Engineer: A lone tryptophan sits in a helix at the binding site of this target, a tail assembly chaperone from Prokaryotic dsDNA virus sp., or possibly one domain of it.

Its sequence is: MKKAKLKVRPDKASGQTFKAFEVEVRELNLQERAELNDKIMDKEVKQNFSFWLSIIKDCTDYSDEELNEYSLEELVQMSSVIIENANKKKLKK

The starting nanobody is: EVQLAESGGGLVEPGGSLRLSCAASGRTDGILNMGWGRQAPGKQRELVATIFSYGFTIYVDSVKGRFTISRDNAKNTVYLQMNSLKPEDTAVYYCNAFIQVTDDDFQLSWGQGTQVTVSS

Structure prediction before any mutation:
Amino acid sequence: MKKAKLKVRPDKASGQTFKAFEVEVRELNLQERAELNDKIMDKEVKQNFSFWLSIIKDCTDYSDEELNEYSLEELVQMSSVIIENANKKKLKK
Amino acid sequence: EVQLAESGGGLVEPGGSLRLSCAASGRTDGILNMGWGRQAPGKQRELVATIFSYGFTIYVDSVKGRFTISRDNAKNTVYLQMNSLKPEDTAVYYCNAFIQVTDDDFQLSWGQGTQVTVSS
């Protein structure tokens, strides 16, 4: 199964500090991208932290122990990377 | 390089409203999402809201129902409508942009911040 290694770094010009990190994301097939989109667009699902953690778990191979090393802000940013990467591939087709 | 310019901060009484704006300029064609963070005196910066390229939004629980993030894609501008403001919302508010630099390389850029003060 193909994986994408995505790098997230701070913009040094902004003067903000932010630890750079990498996200390794499974490349989703059409069915998986459709399921992710359906999950995100479901108006009846409460989009809390548990919801976003489930997105990360569906789209990566990270263990619970590995994910426990990230702050809440970092986990939300990881979810953003996953969603944008999956939707970018879909849009090109 | 992308530049972020925040505006709309100020002094407001409890219960009041403010609307923040953040305009992105420079090499904006790589921007995938934009959002807001804030840092109160003596506290760590926290996420406030993010808007994805497809219009989907994330809010932290402390602002949900009171703050609304929106964007104007034509202008590469994001807005934060802040209603029912409380003294606890006092902070410097920073705009951010998530930018794809290459196929596998992403950058999170932050603005210089705009002060919001909620007090009598």
């Amino acid at each position: 199964m193909k994986k994408a290694k995505l790098k997230v770094r701070p913009d040094k010009a902004s003067g903000q500090t932010f630890k750079a990190f990498e996200v390794e994301v499974r490349e989703l097939n059409l069915q998986e991208r459709a399921e992710l989109n359906d999950k995100i667009m479901d108006k009846e699902v409460k989009q809390n932290f548990s919801f976003w953690l489930s997105i990360i778990k569906d789209c990566t191979d990270y263990s619970d122990e590995e994910l426990n090393e990230y702050s809440l802000e970092e986990l939300v940013q990881m979810s953003s990377v996953i969603i944008e990467n999956a939707n970018k591939k879909k849009l090109k087709k | 390089e992308v530049q972020l310019a925040e505006s709309g901060g100020g002094l407001v009484e409890p219960g009041g409203s403010l609307r923040l704006s953040c305009a992105a300029s420079g090499r904006t064609d790589g921007i995938l999402n934009m959002g807001w963070g804030r840092q109160a005196p003596g506290k760590q910066r926290e996420l406030v809201a993010t808007i994805f390229s497809y219009g989907f939004t994330i809010y932290v629980d402390s602002v949900k129902g009171r703050f609304t993030i929106s964007r104007d894609n034509a202008k590469n501008t994001v807005y934060l409508q802040m209603n029912s403001l409380k003294p606890e919302d006092t902070a410097v508010y920073y705009c951010n942009a998530f930018i794809q630099v290459t196929d596998d390389d992403f950058q999170l850029s932050w603005g210089q911040g705009t002060q919001v003060t909620v007090s009598s």

How should I read the results?

Analyst: The structures and all effects on binding are a model's predictions, with no laboratory measurement behind them. Numbering runs sequentially along each chain, without an antibody scheme. Each mutant is built on the running best and compared with it.

Engineer: What does Y54K do, in the binder's CDR2?

Analyst: It gives a poorer predicted binder. Tyr54 rests against the target's Asn87, while the lysine mutant has no reliable pose. Losing a broad ring and adding positive charge near the target's Lys88 could both contribute.

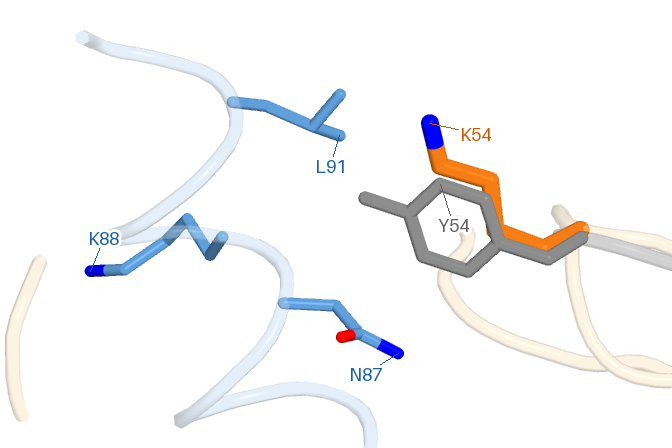
Y54K laid onto the earlier pose near target Asn87, Lys88 and Leu91, with the old side chain gray, the new one orange and the target blue. In every panel, a dashed line is a polar contact in that particular model; the text counts only contacts that most of the models share.

Engineer: And N33D, in CDR1?

Analyst: Computed binding goes down sharply, and the model cannot place the binder with confidence. Asn33 only grazes the target's Ser80 and Glu84. Aspartate is similar in size, so the likely trouble is its negative charge beside that glutamate.

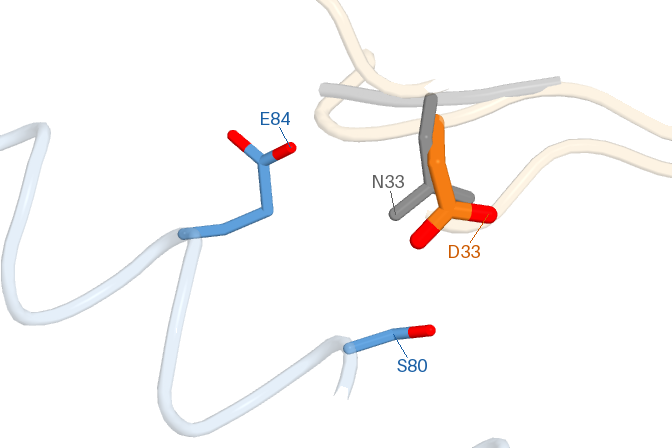
N33D laid onto the earlier pose, with target Ser80 and Glu84.

Engineer: How does L108D fare, in CDR3?

Analyst: It is predicted to be very damaging. Leu108 makes backbone hydrogen bonds with the target's Arg9 and Asp11, and its side chain lies against Phe18. No dependable pose remains, perhaps because a carboxylate is costly to bury against an aromatic ring.

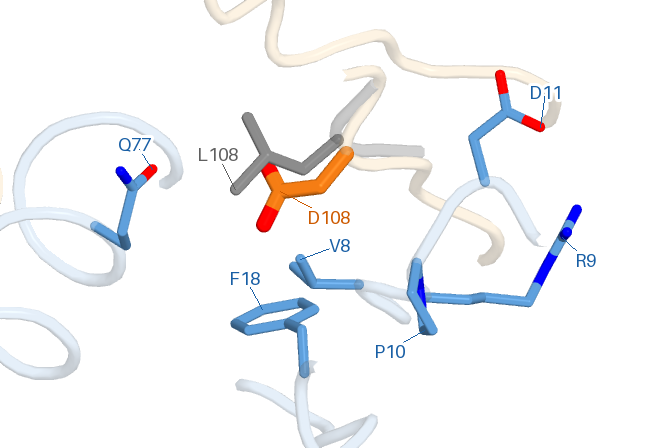
L108D laid onto the earlier pose, with target Arg9, Asp11 and Phe18.

Engineer: What about L32N, in CDR1?

Analyst: Computed binding goes down. Leu32 leans on the target's Glu84, and with asparagine the placement becomes uncertain. Even a charged residue offers nonpolar carbons, which leucine may cover better than a polar amide can.

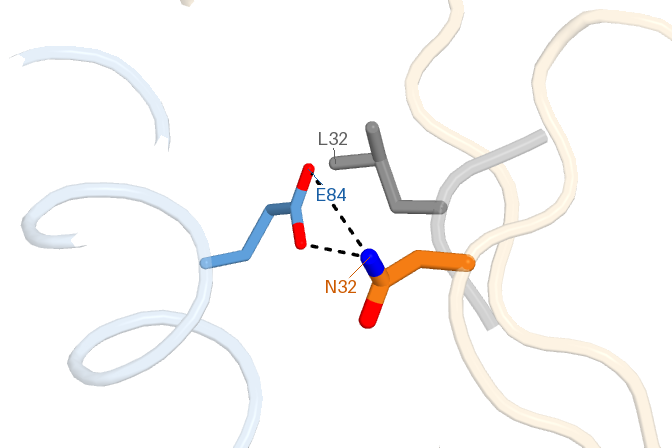
L32N beside target Glu84.

Engineer: What happens with F56S, in CDR2?

Analyst: This mutant is a much better predicted binder and becomes the running best. Phe56 lay against the target's Ile40, Gln47 and Trp52. Serine gives up Ile40, keeps the other two and hydrogen-bonds to Gln47.

Elsewhere, binder Asn33 gains a hydrogen bond to target Gln77, while binder Leu47 and Thr50 gain contact with target Leu72 and Val76, respectively. Removing the ring may let the whole binder settle more favorably.

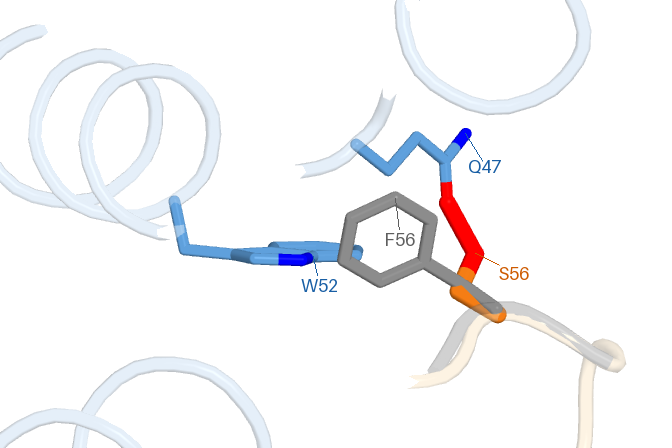
F56S with the old binder laid onto the new pose, beside target Gln47 and Trp52.

Engineer: With Ser56 in place, what does F98R do in CDR3?

Analyst: The change is predicted to be severely damaging. Phe98 touches the target's Val8, Gln77, Ser80 and Val81, and the arginine mutant has no trustworthy pose. That patch is uncharged and partly greasy, so it probably compensates poorly for burying a charge.

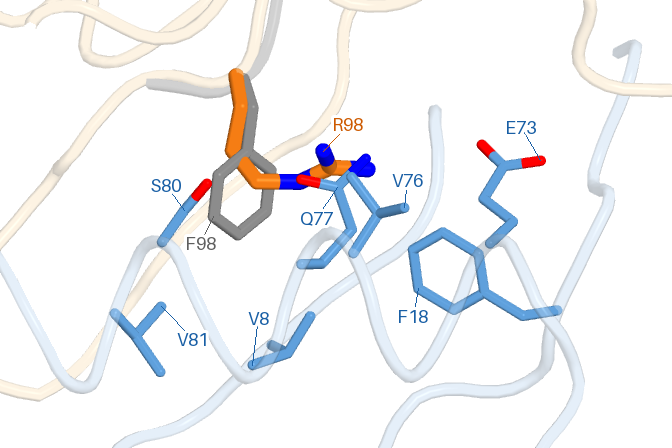
F98R laid onto the earlier pose, with target Val8, Gln77, Ser80 and Val81.

Engineer: And D105G, in the same loop?

Analyst: Computed binding goes down a long way. Asp105 forms a salt bridge with the target's Arg9, which glycine cannot make, and the pose becomes uncertain. Glycine may also loosen the stretch of CDR3 that pairs with the target's strand.

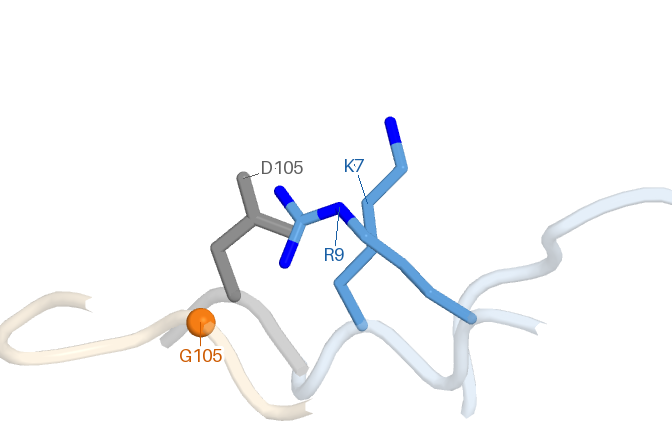
D105G beside target Lys7 and Arg9.

Engineer: Back in CDR1, how does L32F do?

Analyst: It makes a far poorer predicted binder, with no reliable placement. In the running best, Leu32 touches the target's Ser80 and Glu84. Since asparagine also fares poorly, the position may need both nonpolar character and a shape that a rigid ring cannot match.

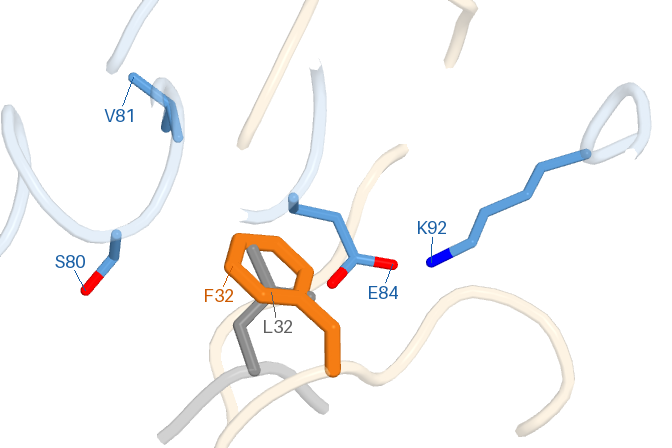
L32F with target Ser80, Val81 and Glu84.

Engineer: What comes of S109W, in CDR3?

Analyst: It is predicted to be tolerated, with binding about unchanged. Serine and tryptophan both merely brush the target's Asp11, so the added bulk seems to find little to grip or collide with. The running best keeps Ser109.

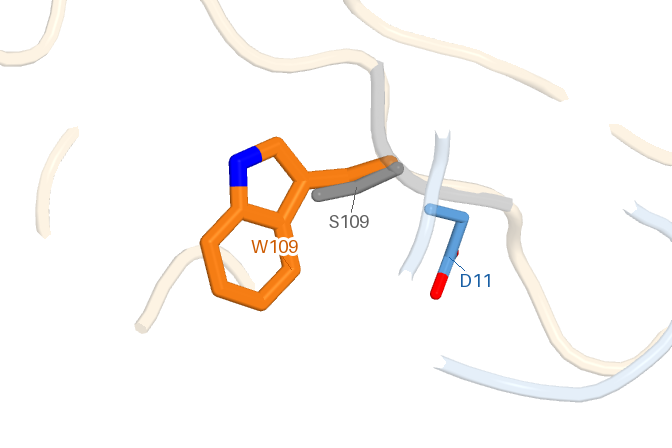
S109W beside target Asp11.

Engineer: What about I58G, in CDR2?

Analyst: Computed binding goes down steeply. Ile58 sits against the target's Trp52 and Val76, whereas glycine only skims Phe49. Binder Phe52 also loses target Ser80, and binder Trp110 loses a backbone hydrogen bond to target Asp11. Binder Gln107 and Ser109 gain hydrogen bonds to Asp11, but these apparently cannot replace the lost hydrophobic packing.

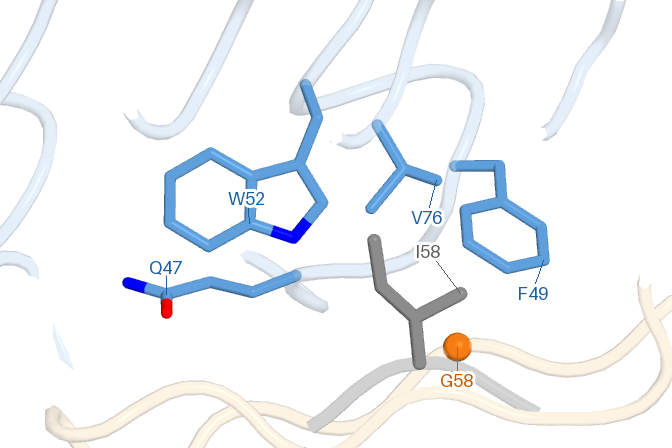
I58G with target Phe49, Trp52 and Val76.

Engineer: How does F98L turn out, in CDR3?

Analyst: It is predicted to be advantageous, and Leu98 joins Ser56 in the running best. Of the target residues that phenylalanine touched, leucine keeps only Gln77, letting go of Val8, Ser80 and Val81.

In the binder's framework, Arg45 trades packing against target Gly15 and Thr17 for a hydrogen bond to Gln16 and a salt bridge with Glu73. Binder Leu47 reaches target Phe49, although Ser56 loses target Trp52. A smaller, still nonpolar residue may allow the framework to fit better.

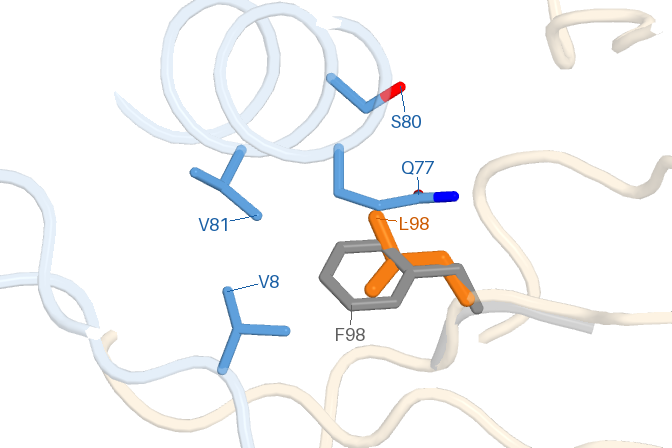
F98L with target Val8, Gln77, Ser80 and Val81.

Engineer: And L32G, in CDR1?

Analyst: The mutant is a much poorer predicted binder and cannot be placed with confidence. Glycine has no side chain to replace Leu32 against the target's Glu84, and may make the loop floppier. Together with asparagine and phenylalanine, this suggests a preference for a medium-sized aliphatic residue.

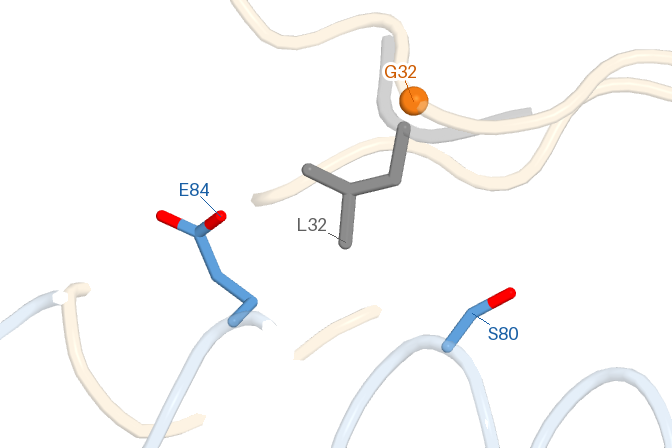
L32G laid onto the earlier pose, with target Ser80 and Glu84.

Engineer: What does L108T do, in CDR3?

Analyst: Computed binding goes down. Threonine keeps leucine's backbone bonds to the target's Arg9 and Asp11 and still touches Phe18 and Gln77, so the local contacts don't explain it. The losses lie elsewhere: binder Asn33 and Arg45 lose hydrogen bonds to target Gln77 and Gln16, and binder Ile58 leaves target Asn48. Like aspartate, threonine is shorter and more polar than leucine, and may seat the binder less well.

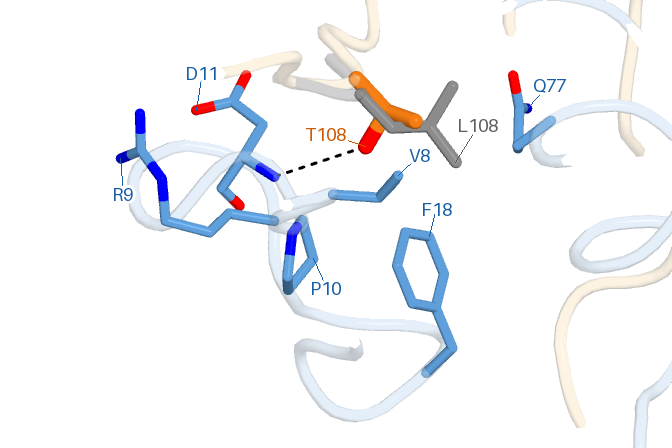
L108T with target Arg9, Asp11, Phe18 and Gln77.

Engineer: How about L98K, also in CDR3?

Analyst: It is predicted to be highly damaging. Leu98 rests on the target's Gln77, and lysine leaves no credible pose. This echoes arginine, suggesting that the spot accepts nonpolar side chains and resists long, positively charged ones.

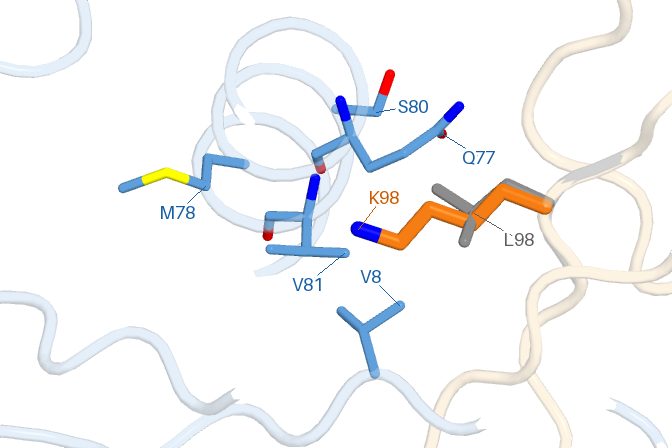
L98K laid onto the earlier pose, with target Val8, Gln77 and Val81.

Engineer: What is the effect of Q107L, in that loop?

Analyst: Computed binding goes up, and this mutant becomes the running best. Gln107 makes only glancing contact with the target's Arg9, Pro10 and Asp11, while leucine packs against Arg9 and Asp11. It plausibly covers their carbon portions and leaves the charged tips exposed.

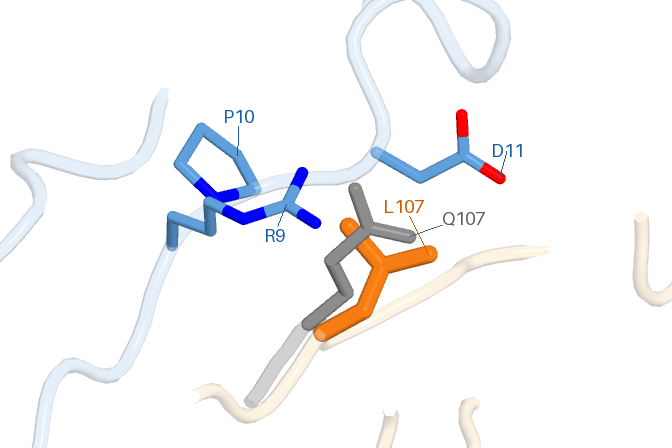
Q107L with target Arg9, Pro10 and Asp11.

Engineer: And next door, F106W?

Analyst: That gives a far poorer predicted binder. Phe106 nestles against the target's Leu6, Val8 and Val81. Tryptophan keeps the backbone bonds to Lys7 and Arg9 and touches both valines, but swaps Leu6 for Lys7 and Glu84.

Binder Leu98 gains target Val81, and binder Gln100 gains a hydrogen bond to target Lys88. However, binder Arg45 loses its hydrogen bond to the backbone of target Thr17, and binder Leu47 and Tyr54 lose target Leu72 and Ile40. The larger ring may push the binder out of position.

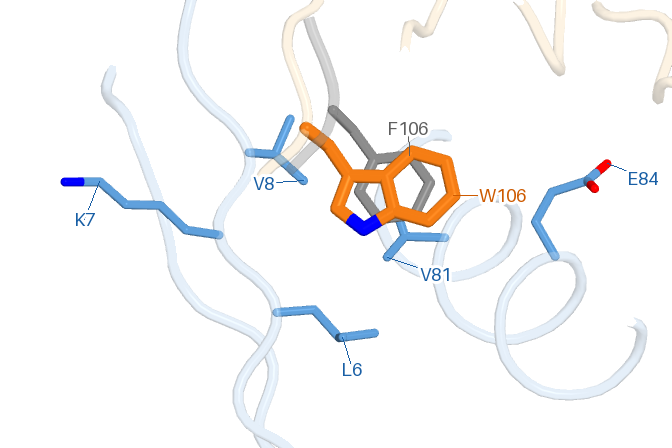
F106W with target Leu6, Lys7, Val8, Val81 and Glu84.

Engineer: Which design is best overall?

Analyst: The one carrying F56S, F98L and Q107L. It is a far better predicted binder than the starting design, and its interface is modelled with confidence.

Its sequence is: EVQLAESGGGLVEPGGSLRLSCAASGRTDGILNMGWGRQAPGKQRELVATIFSYGSTIYVDSVKGRFTISRDNAKNTVYLQMNSLKPEDTAVYYCNALIQVTDDDFLLSWGQGTQVTVSS

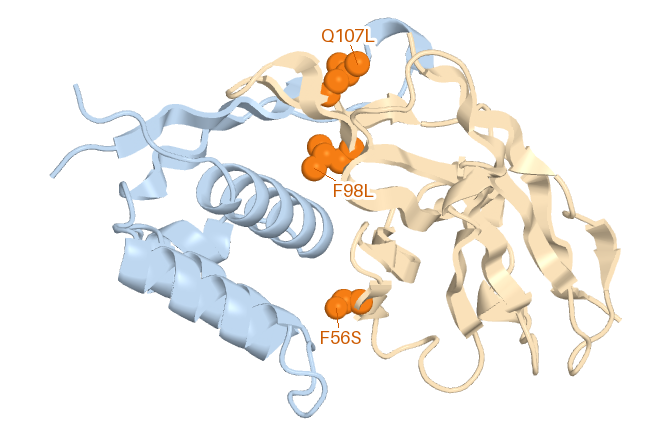
The whole final complex, with the target pale blue, the binder pale orange and side chains that differ from the start as orange spheres.

Engineer: So what does this target want from a binder?

Analyst: The predictions favor a CDR3 that pairs with the target's exposed strand, with backbone bonds from binder Asp104, Phe106 and Leu108 to target Lys7, Arg9 and Asp11. Along it, they favor an acid at binder position 105 for target Arg9, phenylalanine at 106 for the hydrophobic patch, and leucines at 107 and 108. Binder position 109 appears permissive.

Across the target's helices and nearby loop, they favor leucine at binder positions 32 and 98, a neutral hydrogen-bonding Asn33, an aromatic Tyr54, a small polar Ser56 and a hydrophobic Ile58. The binder's framework also takes part through Arg45, Leu47 and Trp110, though no mutant tests these directly.

On the binder, the predictions argue against negative charge at 33 or 108, positive charge at 54 or 98, glycine at 32, 58 or 105, and shorter polar residues at 32 or 108. They also discourage extra bulk, whether phenylalanine at 32, 56 or 98 or tryptophan at 106.